Designing a minibinder against a MarR family regulator

A lone tryptophan sits in a helix near the end of our target, a MarR family transcriptional regulator from Methanomicrobia. Its broad ring belongs to a mostly helical site that mixes oily and charged side chains. The structures and binding outcomes discussed here all come from prediction, and none has been measured.

Target sequence: MYEEFVGKHISYLHRYARRYYDRELEPYGIGGAQLQILMPLYKMDGISQELLAQTIKVDKTTIARSIKKLVDKGYILRQTDEKDRRSYRIFLTEKGKTTEHEMMEIFNRWENNLLSKFDNDQRE

Starting binder, with 88 residues and three helices: MFSFFYVSEFLAGVSSINVPVRTMKAIIEALIKELKDLLKELEESIKSSSSEDREQAKKIIKMVEKDIKYLKKLERMAERKIKKQEKQ

Predicted starting complex, target first:
């Protein structure tokens, strides 16, 4: 019961956060689903699609749709792995690399608001 | 700071609404458990990975460990606030 109650709050929080990211990312033609793929790539360009999906806890169908949108918008390239034709590796394009700063700003904007929830009542 | 999107998405949601500190602490604990489970999965997948995939998995492991450390700091902050509220 306690864990089920927390789980329902997590679902609502996910929905609110997704709305925030979708709104902020609209000028870039992407949404939160795409940002969750870009963020690991800034550290791990050329990551296998399988490892990426495992890392962000997203199923194959969902990640394939998000990757296709990022390719269509020019942020990433997907290439077949020469050693395993059934697997893919994901790379940032030049556009993907040059927009990193804006994406990091959007991604991290929540932190100050969160930290203030622990401190503001203490300051009086 | 950089975090995995999964963690940041939930924490961004928490920051956007008025959530009681006890509920926030419980969410942080749930996120820590999720990341510890991810570490176990990555450590298992390294055993059968190519050298390139192994190096990337090691980078992910370090990032996840950093996020766990950050979440534990937030958990301590939430616990301190809970204790202050109970003393008043």
């Amino acid at each position: 019961m306690y864990e089920e109650f927390v789980g329902k709050h997590i679902s609502y929080l996910h929905r609110y956060a997704r709305r925030y990211y979708d709104r902020e990312l609209e000028p870039y033609g992407i949404g939160g689903a795409q940002l969750q793929i870009l963020m690991p790539l800034y550290k791990m360009d050329g990551i296998s699609q399988e490892l990426l999906a495992q890392t962000i806890k997203v199923d194959k169908t969902t990640i394939a749709r998000s990757i296709k949108k990022l390719v269509d918008k020019g942020y990433i390239l997907r290439q077949t792995d020469e050693k395993d034709r059934r697997s893919y590796r994901i790379f940032l394009t030049e556009k993907g690399k040059t927009t990193e700063h804006e994406m990091m700003e959007i991604f991290n904007r929540w932190e100050n608001n969160l930290l203030s929830k622990f401190d503001n009542d203490q300051r009086e | 700071m950089f975090s995995f999107f999964y963690v940041s998405e939930f924490l961004a949601g928490v920051s956007s609404i008025n959530v009681p500190v006890r509920t926030m602490k419980a969410i942080i604990e749930a996120l820590i458990k999720e990341l510890k489970d991810l570490l176990k999965e990555l450590e298992e997948s390294i055993k059968s990975s190519s050298s390139e995939d192994r190096e990337q998995a090691k980078k992910i492991i370090k990032m996840v460990e950093k996020d766990i450390k950050y979440l534990k700091k937030l958990e301590r902050m939430a616990e301190r606030k809970i204790k202050k509220q109970e003393k008043q």

Each mutant is made from, and compared with, the working design, meaning the best one so far.

1. What happens if we change the binder's Glu41 to Tyr in helix 2 and Ile60 to Thr in helix 3? Predicted binding is reduced, and we keep the starting design. Glu41 forms a salt bridge with target Lys57, while Ile60 rests against target Met44, Leu51 and Thr55. The mutant cannot be placed reliably, so lost charge and lost hydrophobic surface are both only plausible causes.

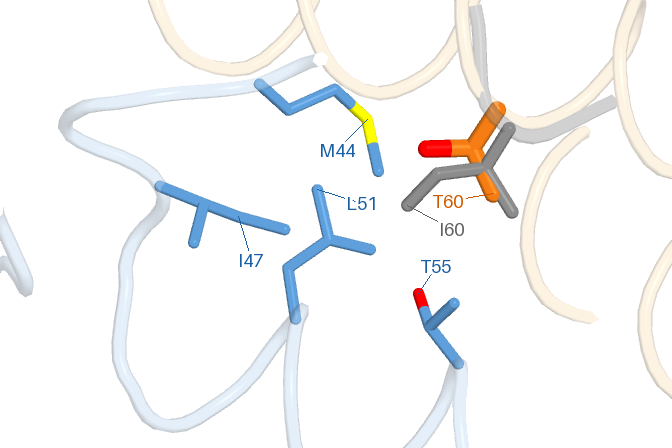
Binder Ile60 to Thr, with the old side chain gray, the new one orange, and target Met44, Ile47, Leu51 and Thr55 blue. Each close-up shows one of several predicted models, with close polar atoms joined by dashes; only those that persist from model to model count as bonds in the text.

2. How about Gly13 to Ala in helix 1, with Ser45 to Arg in helix 2? This mutant ranks higher and becomes the working design. Ser45 only grazes target Gln54, whereas arginine hydrogen-bonds to it, lies along target Leu51 and pairs with target Glu50. Alanine, generally a better helix former than glycine, settles against target Leu13. Either mutation could supply the gain.

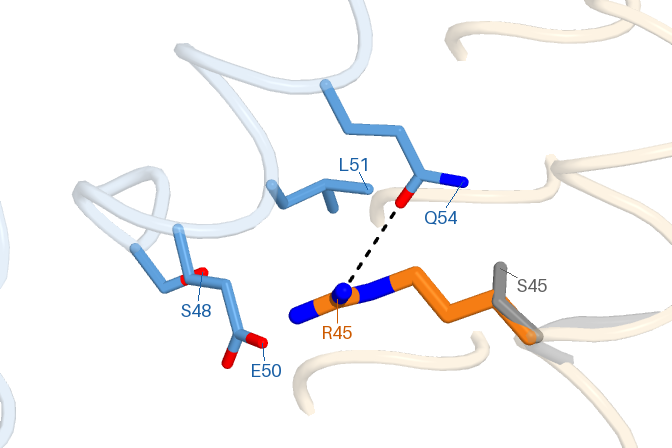
Binder Ser45 to Arg, beside target Ser48, Glu50, Leu51 and Gln54.

3. What do you expect from Glu52 to Leu and Met77 to Lys, both in helix 3? Predicted binding is essentially unchanged, so neither is kept. Leucine still touches target Arg89 but cannot form the salt bridge. Lysine gives up target Phe118 and pairs with target Asp119, so one charge pair may compensate for the other.

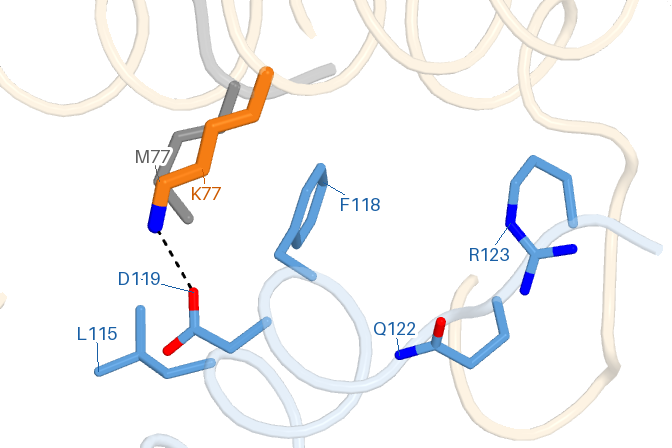
Binder Met77 to Lys, near target Phe118, Asp119 and Gln122.

4. And if Phe4 goes to Tyr in the opening loop, and Met77 to Gln? The pair is computed to be unfavorable and is dropped. Tyrosine stays against target Thr55 and adds a hydrogen bond to its backbone. Glutamine touches target Gln122 in place of Phe118. Binder Met1, Phe2 and Phe5 each lose contact as well, so the cost could lie at either site.

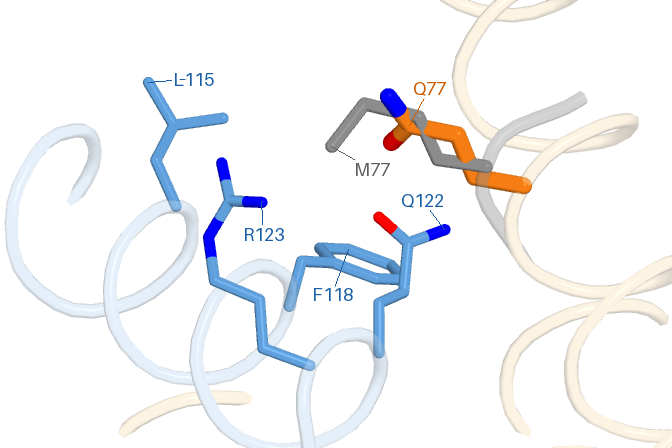
Binder Met77 to Gln, with target Leu115, Phe118, Gln122 and Arg123.

5. Where do Ser15 to Trp in helix 1 and Ile60 to Leu take us? The mutant ranks lower, and the working design stands. Tryptophan reaches target Phe118, but backbone hydrogen bonds with target Asn113 and Lys117 vanish, and binder Phe2, Ser8 and Leu11 come away from target Trp110. The bulky ring may displace the helix. Leucine keeps isoleucine's partners, though its different shape could also matter.

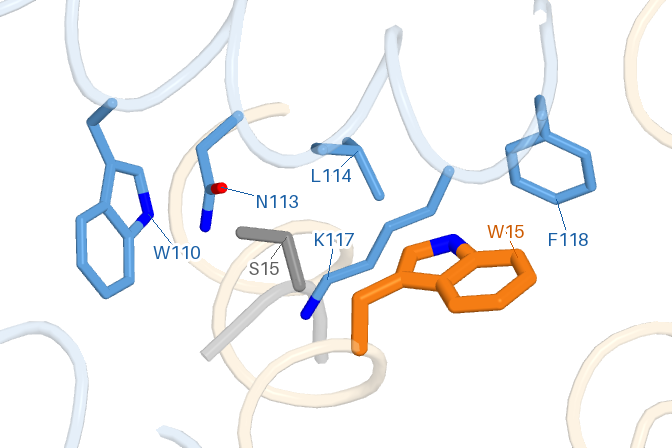
Binder Ser15 to Trp, among target Trp110, Asn113, Leu114, Lys117 and Phe118.

6. What follows from Phe10 to Ile in helix 1 and Lys81 to Arg in helix 3? The ranking is about the same, and neither is adopted. Isoleucine holds the ring's contacts with target Ile10 and His14 and adds Leu13. Arginine repeats lysine's hydrogen bond to the backbone of target Lys117. Each seems to do its predecessor's job.

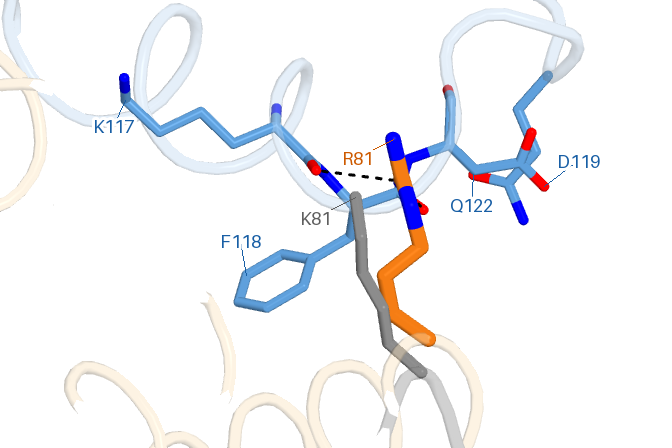
Binder Lys81 to Arg, near target Lys117, Phe118 and Asp119.

7. How does helix 1 respond to Ser8 to Ala and Ser15 to Val? The pair is computed to be neutral, so both serines stay. Alanine keeps target Phe107 but loses Trp110. Valine lies against target Asn113, Leu114 and Lys117 without the earlier backbone hydrogen bonds, perhaps an even trade of polar for nonpolar contact.

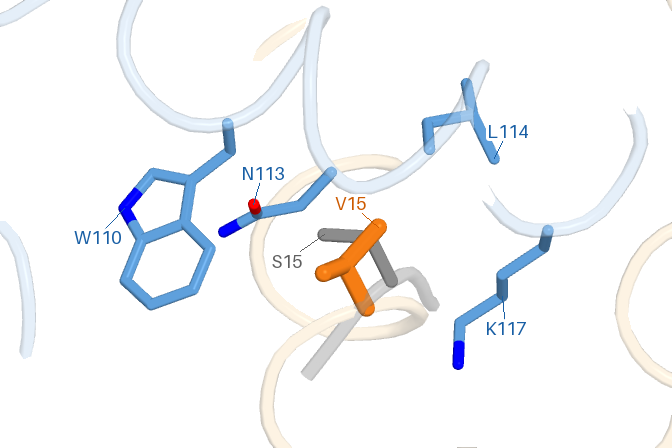
Binder Ser15 to Val, beside target Trp110, Asn113, Leu114 and Lys117.

8. What of Phe5 to Glu in helix 1, together with Glu41 to Leu? Predicted binding is greatly reduced, and the mutant is discarded. Phe5 nests among target Tyr21, Gly32, Leu35, Gln36 and Phe107, where burying a charge would probably be costly. Leucine also cannot keep the salt bridge to target Lys57. No trustworthy structure emerges, and we cannot divide the blame.

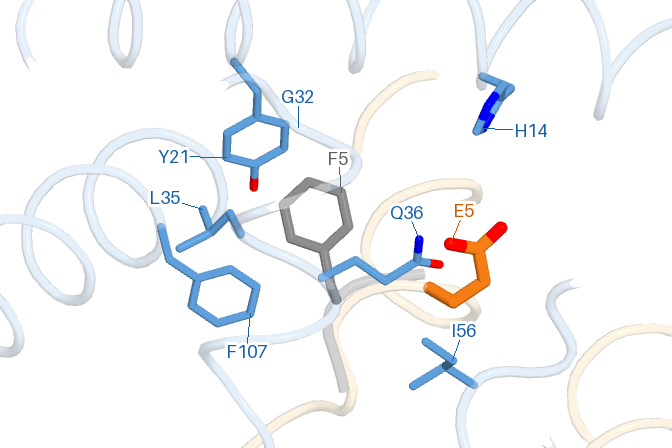
Binder Phe5 to Glu, among target Tyr21, Gly32, Leu35, Gln36 and Phe107.

9. Suppose we change Phe4 to Leu and, in helix 1, Ala12 to Asn? The mutant ranks about level and is set aside. Asparagine keeps target Trp110, reaches Tyr20 and hydrogen-bonds to Tyr21. Leucine only brushes target Thr55, on which the ring rested, so gain and loss may cancel.

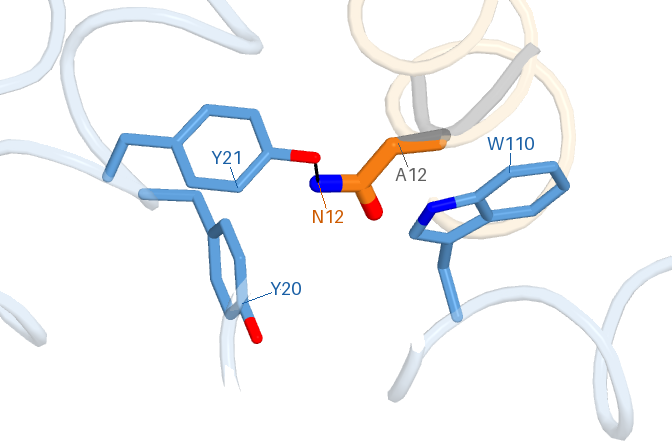
Binder Ala12 to Asn, with target Tyr20, Tyr21 and Trp110.

10. What comes of Met24 to Val in helix 2 and Arg80 to Ser in helix 3? Predicted binding holds steady, and we keep the working design. The shorter valine loses target Lys117 but still meets Phe118. Arg80 scarcely reaches target Gln122 and serine has no lasting partner, which suggests there is little to lose there.

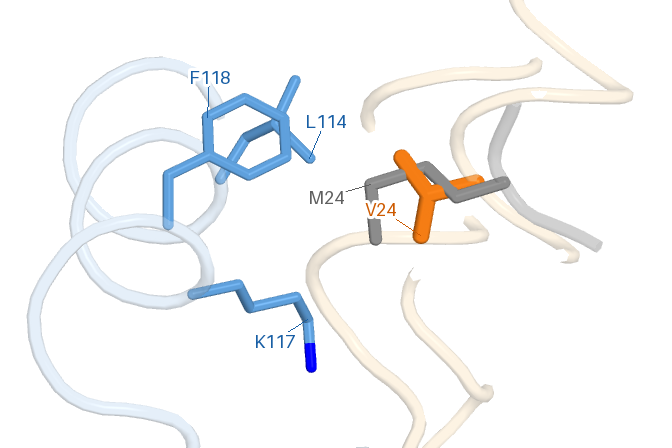
Binder Met24 to Val, near target Leu114, Lys117 and Phe118.

11. How do Ala30 to Val in helix 2 and Gln56 to Asn in helix 3 fare? They are predicted to stabilize the complex, and both are carried forward. Alanine has no stable target contact, but the larger valine reaches target Ile10. Position 56 moves from target Ile47 to Met44, and binder Asp53 gains a hydrogen bond to target Ser48. A closer fit on either helix could be responsible.

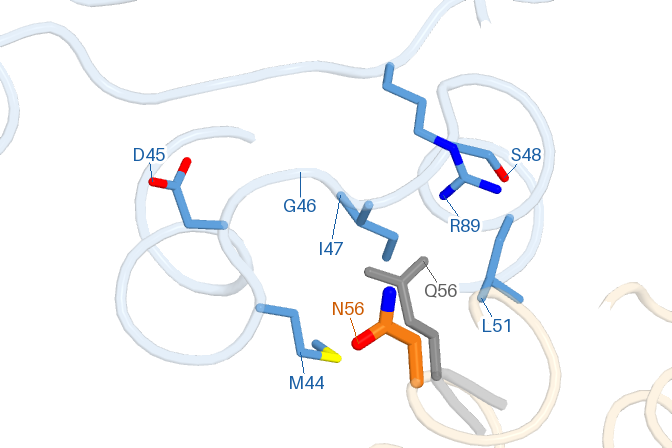
Binder Gln56 to Asn, beside target Met44, Ile47, Ser48 and Arg89.

12. What if we combine Met1 to Ser, Phe4 to Asn and Ser8 to Ala at the start of the chain? Predicted binding is about unchanged, and none is kept. The two loop positions loosen their hold on target Glu111 and Thr55. Alanine stays against target Phe107 and Trp110 but loses serine's hydrogen bonds, including one to target Tyr21. The contacts do not explain why these losses cost so little.

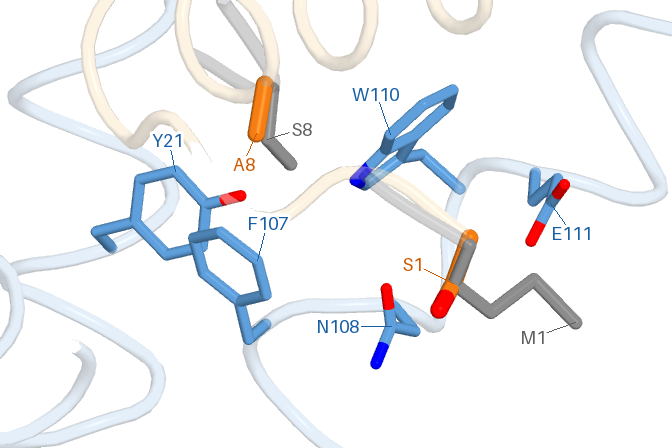
Binder Ser8 to Ala and Met1 to Ser, with target Tyr21, Phe107, Trp110 and Glu111.

13. How does helix 3 take Glu52 to Leu with Met63 to Trp? The pair is predicted to destabilize the complex and is left behind. Leucine again forfeits the salt bridge to target Arg89. Tryptophan keeps target Met44 and exchanges Lys43 for Pro40, while binder Phe10 loses target His14. Since Leu52 also appeared in a neutral mutant, the missing bridge may not be the whole explanation.

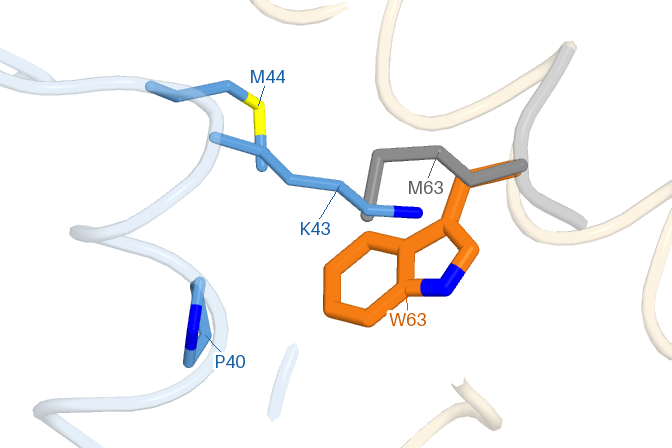
Binder Met63 to Trp, near target Pro40, Lys43 and Met44.

14. What would you predict for Leu11 to Val in helix 1 and Asp53 to Tyr in helix 3? This mutant ranks far lower, so the working design stays. Leu11 lies against target Trp110 and Leu114, and Asp53 links to target Ser48 and Arg89. Valine has less reach and tyrosine has no charge for the salt bridge, but without a dependable model of the complex, either cause is conjecture.

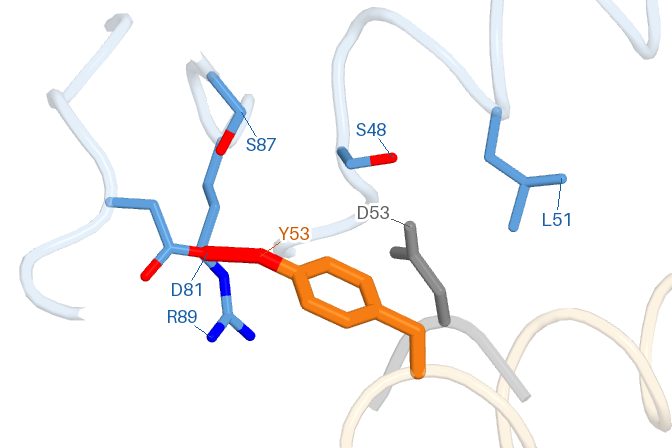
Binder Asp53 to Tyr, beside target Ser48, Leu51 and Arg89.

15. What happens when Phe10 to Ile, Ser15 to Val and Met63 to Trp come together? Predicted binding is improved, and all three join the working design. Isoleucine keeps target His14 and swaps target Ile10 for Leu13. Valine keeps target Leu114 and swaps Asn113 for Lys117, while tryptophan covers target Lys43 and Met44 as methionine did. Binder Phe2 also gains target Leu114 and a backbone hydrogen bond with Glu111. Each mutation appeared earlier in a neutral or unfavorable mutant, so their effects seem to depend on context.

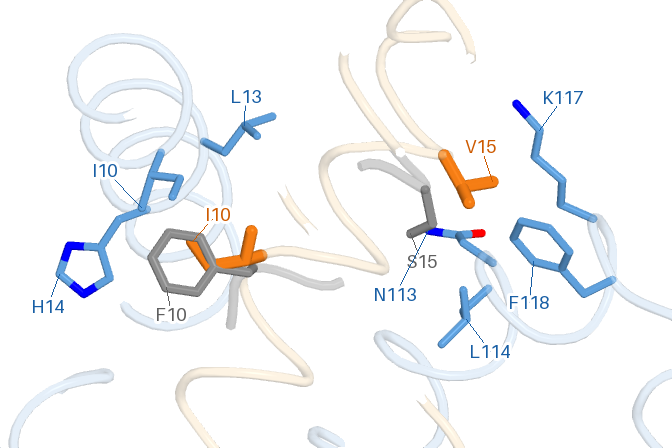
Binder Ser15 to Val and Phe10 to Ile, with target Leu13, His14, Leu114 and Lys117.

16. And Val14 to Met in helix 1, with Met77 to Phe? The pair is computed to be favorable and is kept. Position 14 still meets target Leu13, and position 77 still meets target Phe118 and Gln122. Binder Met1 gains target Phe107, while hydrogen bonds from binder Glu9 and Ser16 to target Trp110 and Asn113 disappear. The larger side chains may cover the same partners more fully, though the contacts alone do not settle it.

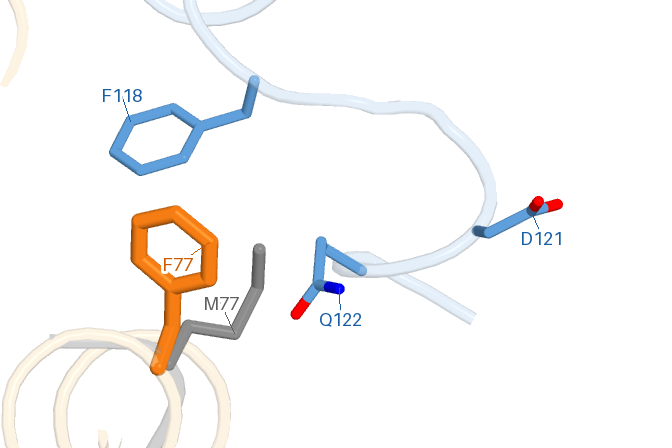
Binder Met77 to Phe, near target Phe118, Asp121 and Gln122.

This last mutant is the best overall, ranking far higher than the start and with a confidently predicted interface. It carries Phe10 to Ile, Gly13 to Ala, Val14 to Met, Ser15 to Val, Ala30 to Val, Ser45 to Arg, Gln56 to Asn, Met63 to Trp and Met77 to Phe.

Final sequence: MFSFFYVSEILAAMVSINVPVRTMKAIIEVLIKELKDLLKELEERIKSSSSEDRENAKKIIKWVEKDIKYLKKLERFAERKIKKQEKQ

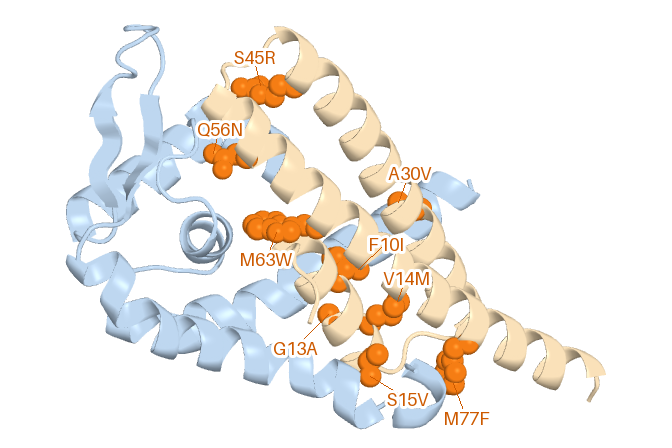
The whole final complex, with the target pale blue, the binder pale orange and the side chains that differ from the start as orange spheres.

So what does this target want from a binder? Every mutation came with others, so preferences at single positions are inferences. Along binder helix 1, the predictions favor an aromatic ring at 5 for the pocket around target Tyr21 and Phe107, leucine at 11 against target Leu114, and small to medium nonpolar side chains at 10, 13, 14 and 15. They also favor hydrophobic cover further along the binder: valine at 30 for target Ile10, isoleucine at 60 for target Met44 and Leu51, and phenylalanine at 77 for target Phe118. Charge pairs complete the modelled interface, with binder Glu41, Arg45 and Asp53 facing target Lys57, Glu50 and Arg89.

The predictions argue against a charge at binder position 5, a bulky ring at 15, a shorter side chain at 11, replacing Ile60, or removing the acids at 41 and 53. Binder positions 1, 8, 12, 24, 80 and 81 appear more forgiving, at least of the substitutions tried.